How does a small helical protein get a grip on a surface that is partly greasy and partly charged? That was the problem posed by this site on an XRE family transcriptional regulator from Ramlibacter. Its helices displayed leucines, isoleucine and aromatic rings, with acids and arginines close by, and a 63-residue minibinder had to accommodate them all.

Here is the target: MEFNRSERKILRELADEVYEAEARQVLADLAASFAEWRKRKRPSSDLLADIHAFHQHDSRELWATYQGLDEAQVVARGVAFGFIPPKKVPREIAEKLNVEQWREIAQRRGSNV

And here is the starting binder: SSKLSPEEREELRIFARLWRQFLKALDSGNKEEALEILEEIFEEFDEEEFERLMRLFFRYYMQ

A model of the two together, with the target as the first chain:
Amino acid sequence: MEFNRSERKILRELADEVYEAEARQVLADLAASFAEWRKRKRPSSDLLADIHAFHQHDSRELWATYQGLDEAQVVARGVAFGFIPPKKVPREIAEKLNVEQWREIAQRRGSNV
Amino acid sequence: SSKLSPEEREELRIFARLWRQFLKALDSGNKEEALEILEEIFEEFDEEEFERLMRLFFRYYMQ
Repeated sequence: MEFNRSERKILRELADEVYEAEARQVLADLAASFAEWRKRKRPSSDLLADIHAFHQHDSRELWATYQGLDEAQVVARGVAFGFIPPKKVPREIAEKLNVEQWREIAQRRGSNV
Repeated sequence: SSKLSPEEREELRIFARLWRQFLKALDSGNKEEALEILEEIFEEFDEEEFERLMRLFFRYYMQ
């Protein structure tokens, strides 16, 4: 179903929140590696390996996830994967989202990050 | 928010240039150059700024 202008503005804001929450989670392990390196608890060679692995895999996966999703799909996926609570989505918008389809996808991928 | 101030946009542009140079050096096997650039990044930005700029980089530059 279609969304009016006010609903699209809300969806854009919620999609931004979803992306931010997922990006924080994806970056968490790398951020810990940088912190250990800054404290001299991790060798530079290990840090560079961590960054290389992140660049080759996690960053590409994050980008690919959002490639081709519209804002409504981002929000529906965000609810299904647990990146935003369902109560943040106004009922009028929630009725038009296909969250259950995304919950099936989340369960099949074994991650609700 | 989806908007950046002019200062934040310029800060992100500087970060993005350095990060891309870092990744290019790393992908080329130039570990000494990669570490020099990484040290330059952390001379310019502290840990909190780095984490924030990485999130902004993914949002605006990896799109």

Every structure and every change in binding that I describe was computed, and none was measured. At each step, replacements were made in the incumbent, the best design so far, and judged against it. The replaced residues were always the binder's, and the partners I name for them were the target's.

We begin in the binder's second helix, with L38V and E39L. Leu38 lay against Phe34 and Trp37, while Glu39 only grazed Trp37. Predicted binding was weaker, and the binder could no longer be placed reliably. Valine may have been too short for that aromatic patch, but the two replacements were not tested separately.

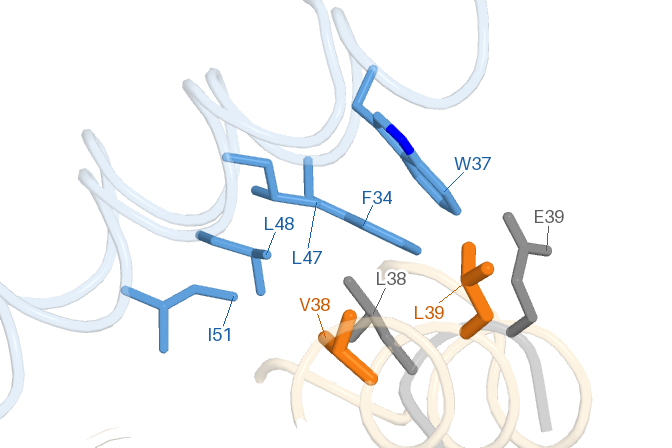
L38V and E39L near target Phe34, Trp37 and Leu47, with old side chains gray, new ones orange and target residues blue. Throughout, dashed lines are the polar contacts of just the one model drawn; a bond that most other predictions lack is treated as absent in the text.

Next came Y60F, at a third-helix tyrosine with no lasting target contact. Predicted binding was essentially unchanged. Phenylalanine found no partner either, so the hydroxyl presumably mattered little.

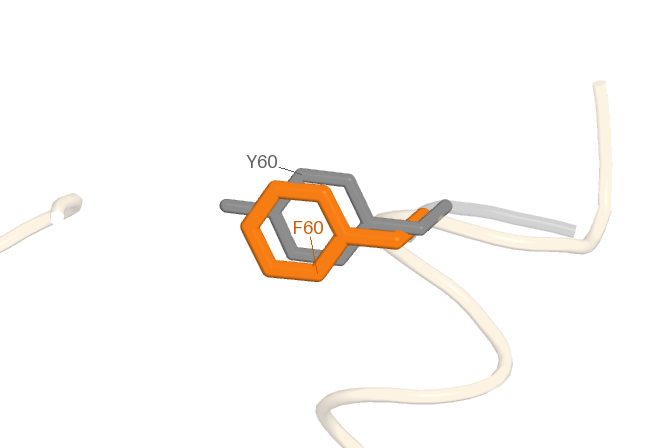
Y60F, with no target residue near enough to draw.

The third step paired F45N with E47R. Phe45, in a loop, had no regular partner, and Glu47 brushed Phe34, Ala35 and Arg38. The pair was computed to be unfavorable, leaving the binding pose uncertain. An arginine might have been repelled by the target's Arg38, or losing the ring might have unsettled the binder's own fold.

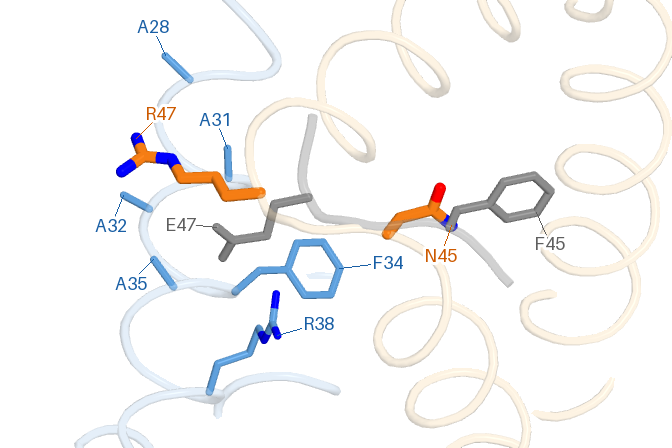
E47R and F45N, with target Phe34, Ala35 and Arg38.

R55E reversed a charge in the third helix. Arg55 formed a salt bridge with Glu20 and rested on Ala23, Leu27 and the like-charged Arg24. Predicted affinity was lower. No dependable pose emerged, plausibly because an attraction to Glu20 had become a repulsion.

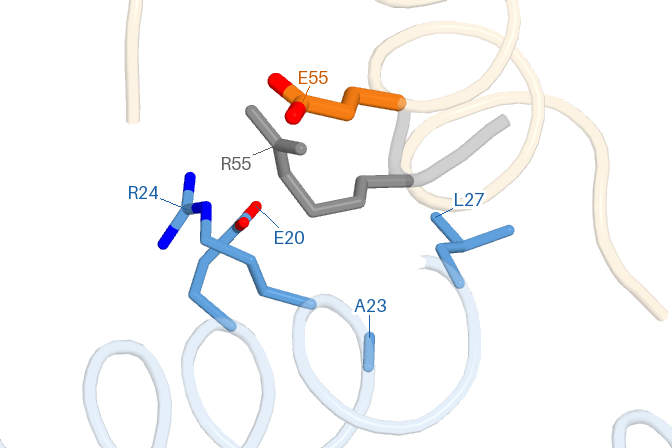
R55E beside target Glu20, Ala23, Arg24 and Leu27.

In the first helix, F22Y added a hydroxyl to a ring that sat on Leu48 and Ile51. This was predicted to destabilize the complex severely, and the binder's position became unclear. A hydroxyl pays to shed its water, and these aliphatic neighbors probably offered it neither room nor a hydrogen bond.

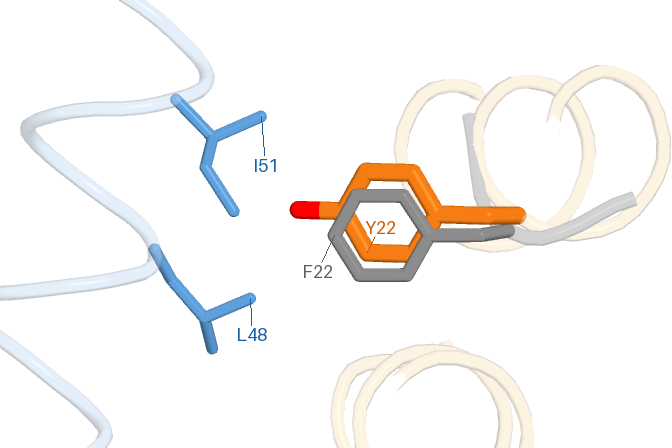
F22Y beside target Leu48 and Ile51.

Then came F22L with F58L. Phe22 again started on Leu48 and Ile51, and Phe58 on Leu27, Phe54 and Ser59. Predicted binding was stronger, and this design became the incumbent. Leu22 kept only Ile51, while Leu58 kept the old partners and added Leu62. Elsewhere, the binder's Asp27 gained a hydrogen bond to the target's His52, and the packing around target Leu48 shifted. Smaller side chains may have let the helices settle better, though neither replacement can claim the credit alone.

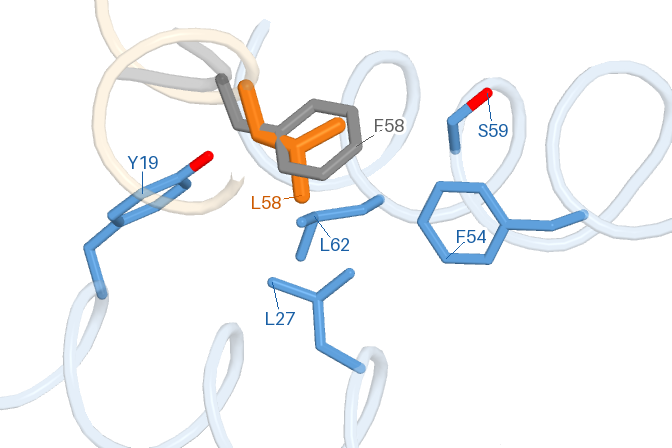
F58L among target Leu27, Phe54, Ser59 and Leu62.

S2I and L58I followed. Ser2 had no consistent contact, and Leu58 touched Leu27, Phe54, Ser59 and Leu62. Predicted affinity rose, and both were carried forward. Ile2 had no steady partner, while Ile58 traded Leu27 for Trp63. The binder's Arg55 gained a backbone hydrogen bond to target Tyr19, although the bond to His52 was lost. Isoleucine's branching may have suited this hollow, but a contribution from position 2 could not be excluded.

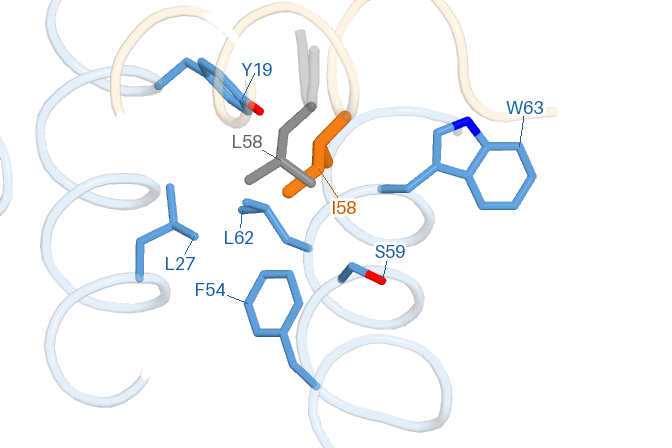
L58I among target Leu27, Phe54, Leu62 and Trp63.

In the binder's tail, M62P replaced a methionine that lay along Ser59, Arg60 and Trp63, with a backbone hydrogen bond to Trp63. Proline was predicted to stabilize the complex, and it stayed. It touched only Trp63, but the binder's Gln63 now hydrogen-bonded to target Ser59, and the binder's Trp19 reached target Phe34. Proline restricts the backbone, so it may have held the tail in a useful shape.

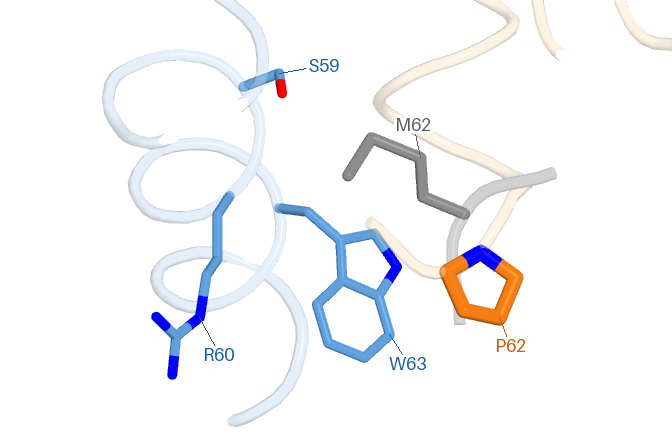
M62P beside target Ser59, Arg60 and Trp63.

At the other end of the chain, S1E changed a serine that only skimmed Arg12 and Glu71. Predicted affinity hardly moved, and the incumbent stood. Glutamate merely brushed Arg12, probably too loosely for the opposite charges to matter.

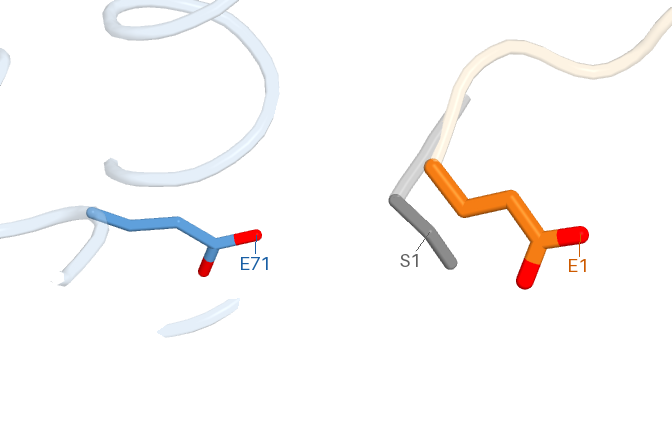
S1E, with target Glu71.

F50Y put a hydroxyl on the ring that met Phe34. Predicted binding stayed about level, so it was not kept. Tyr50 still met Phe34, while other contacts came and went. Unlike position 22, this position seemed to have room for a polar tip.

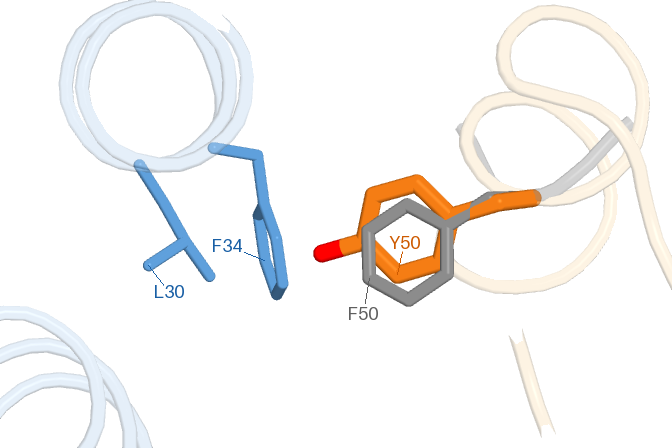
F50Y beside target Leu30 and Phe34.

With Q63E, an amide became an acid. Gln63 hydrogen-bonded to Ser59 and lay against Arg60 and Trp63. Predicted binding was reduced. Glu63 held no stable contact, even with the target's Arg60 nearby. Perhaps the amide's ability to donate a hydrogen bond mattered, or the carboxylate preferred water.

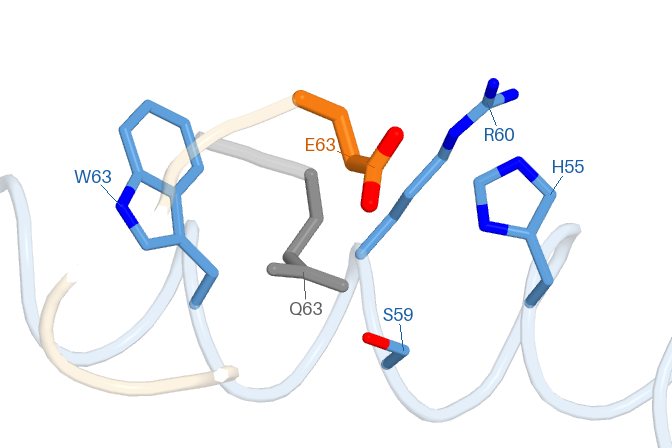
Q63E near target Ser59, Arg60 and Trp63.

The next step combined I2M and R59S. Ile2 by now rested on Asp16, while Arg59 formed a salt bridge with Asp16 and met Tyr19 through packing and a backbone hydrogen bond. Together the replacements were computed to be unfavorable. Met2 still touched Asp16 and Ser59 kept its hold on Tyr19, making the lost salt bridge the likeliest, though unproven, cause.

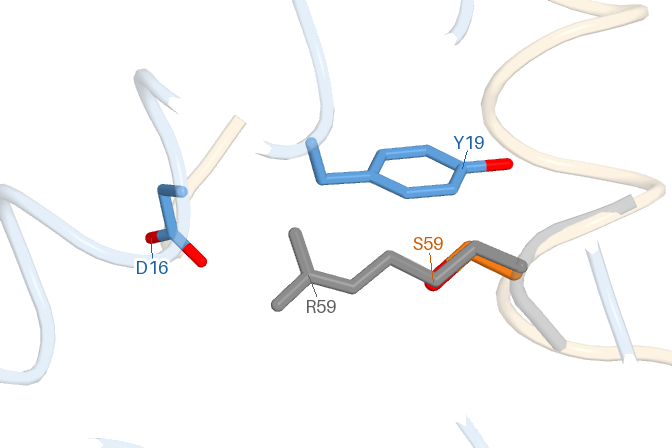
R59S beside target Asp16 and Tyr19.

M54I exchanged a flexible side chain, lying on Leu27 and Phe54, for a branched one. Predicted affinity was much the same, and methionine remained. Ile54 reached the same partners amid some reshuffling elsewhere, suggesting that either nonpolar shape would serve.

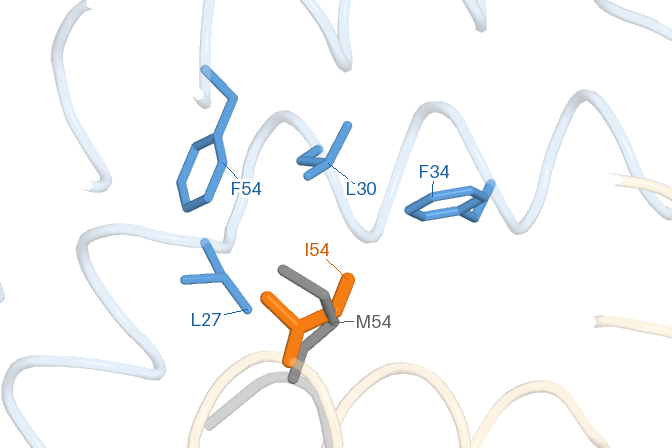
M54I among target Leu27, Phe34 and Phe54.

Then we had L23W and R55I. Leu23 leaned on His55, and Arg55 ran along Ala23, Arg24 and Leu27, bridging to Glu20. Predicted binding weakened. Trp23 still met His55, and Ile55 kept most of the packing but lost Glu20. A new salt bridge from the binder's Glu51 to target Arg24 apparently did not compensate, although the bulky tryptophan may have shared the blame.

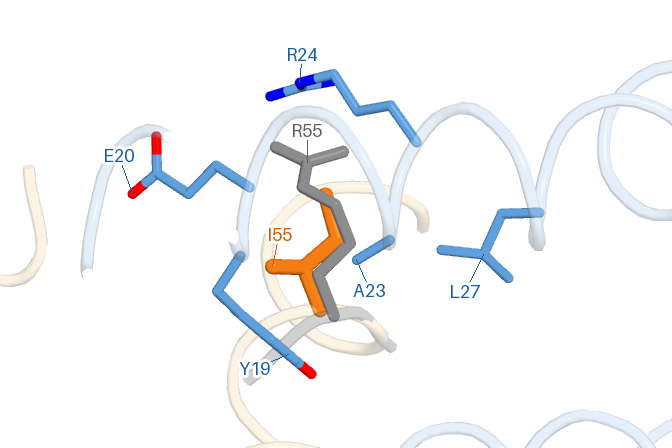
R55I among target Tyr19, Glu20, Arg24 and Leu27.

R55W changed that same Glu20-bridging arginine on its own. It was predicted to destabilize the complex. Trp55 covered Tyr19, Glu20, Ala23 and Leu27, but could form no salt bridge, and the one between binder Arg59 and target Asp16 vanished too. Every substitute tried here lacked the positive charge, which pointed to the pairing with Glu20 as the important feature.

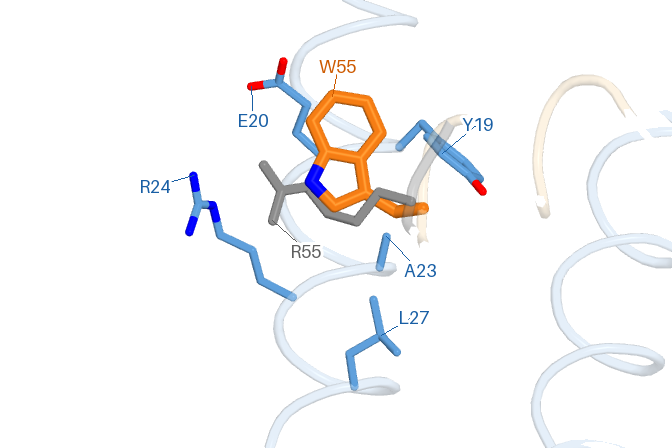
R55W among target Tyr19, Glu20, Ala23 and Leu27.

Back in the second helix, L38I altered a leucine touching Phe34, Trp37 and Leu47. Predicted binding was improved, giving a new incumbent. Ile38 kept the aromatic partners and let go of Leu47, while the binder's Leu35 reached target Trp37 and its Ile58 reached target Leu27. With side-chain size unchanged, shape was the likely explanation. Valine branches similarly but is shorter, and had been tried only alongside another replacement.

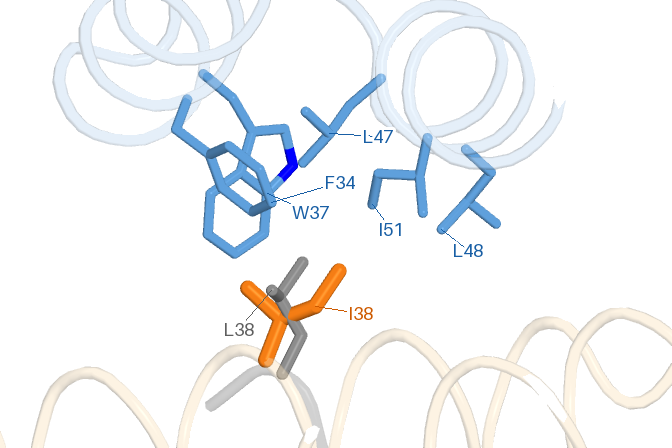
L38I among target Phe34, Trp37 and Leu47.

I58V trimmed a carbon from the isoleucine nestled among Leu27, Phe54, Ser59, Leu62 and Trp63. The change was computed to be roughly neutral, and isoleucine was retained. Val58 lost only Leu27, so that contact was probably dispensable here.

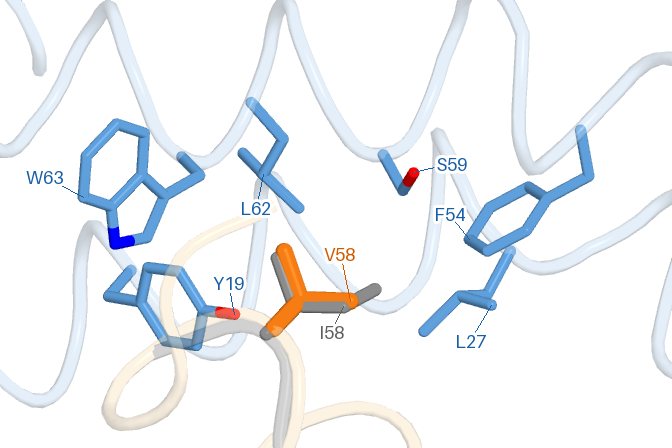
I58V among target Leu27, Phe54, Leu62 and Trp63.

F42I came with P62L. Phe42 lay on Phe34 and Arg38, and Pro62 on Trp63. Predicted affinity fell sharply. Ile42 added Trp37, and Leu62 added Ser59 and a backbone hydrogen bond to Trp63, but the binder's Trp19 and Ile38 both lost target Phe34. Disturbed packing around that ring, a looser tail, or both could have been responsible.

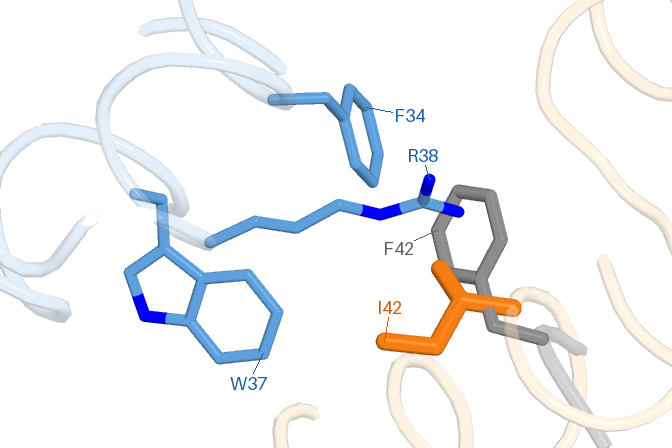
F42I beside target Phe34, Trp37 and Arg38.

L23M and E51V changed the leucine on His55 and a glutamate on Ala31. Predicted binding was weaker. Met23 kept His55, while Val51 scarcely reached Leu27 or Ala31, and the binder's Arg55 and Ile58 both slipped off target Leu27. Valine, a poor helix former, may have shifted the third helix, but the contacts did not settle which replacement was responsible.

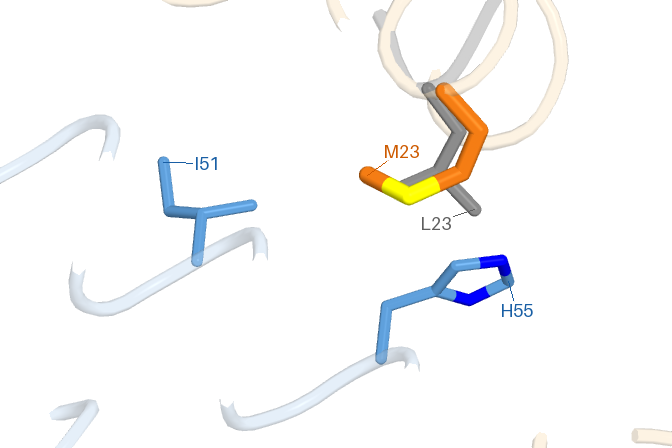
L23M beside target Ile51 and His55.

The best design was therefore the one reached with L38I. It differed from the start by S2I, F22L, L38I, F58I and M62P, its modelled interface was confident, and its predicted binding was far stronger.

Its sequence was: SIKLSPEEREELRIFARLWRQLLKALDSGNKEEALEIIEEIFEEFDEEEFERLMRLFIRYYPQ

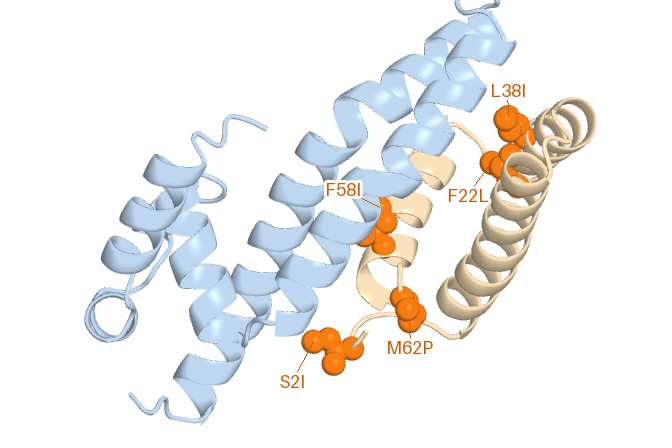
The final complex, with the target pale blue, the binder pale orange and the changed side chains as orange spheres.

So what did this target want? The predictions favored a nonpolar core, with binder Trp19, Leu22, Leu26 and Leu35 covering the target's Leu48 and Ile51 between them, and binder Ile38, Phe42 and Phe50 gathered around target Phe34. Isoleucine was preferred to leucine at binder position 38. Position 58 did well with isoleucine or valine, position 54 with methionine or isoleucine, and position 50 with phenylalanine or tyrosine.

Beside that core, the predictions favored binder Arg55 facing target Glu20 and, less certainly, binder Arg59 facing target Asp16. Binder Glu47 ended up paired with target Arg38. In the tail, they favored proline at position 62 against target Trp63, followed by glutamine to hydrogen-bond with target Ser59.

They argued against tyrosine at binder position 22, an acid at 63, and giving up the positive charge at 55. They also gave no reason to chase contacts for their own sake: proline touched less of the target than the methionine it replaced, yet its predicted affinity was higher.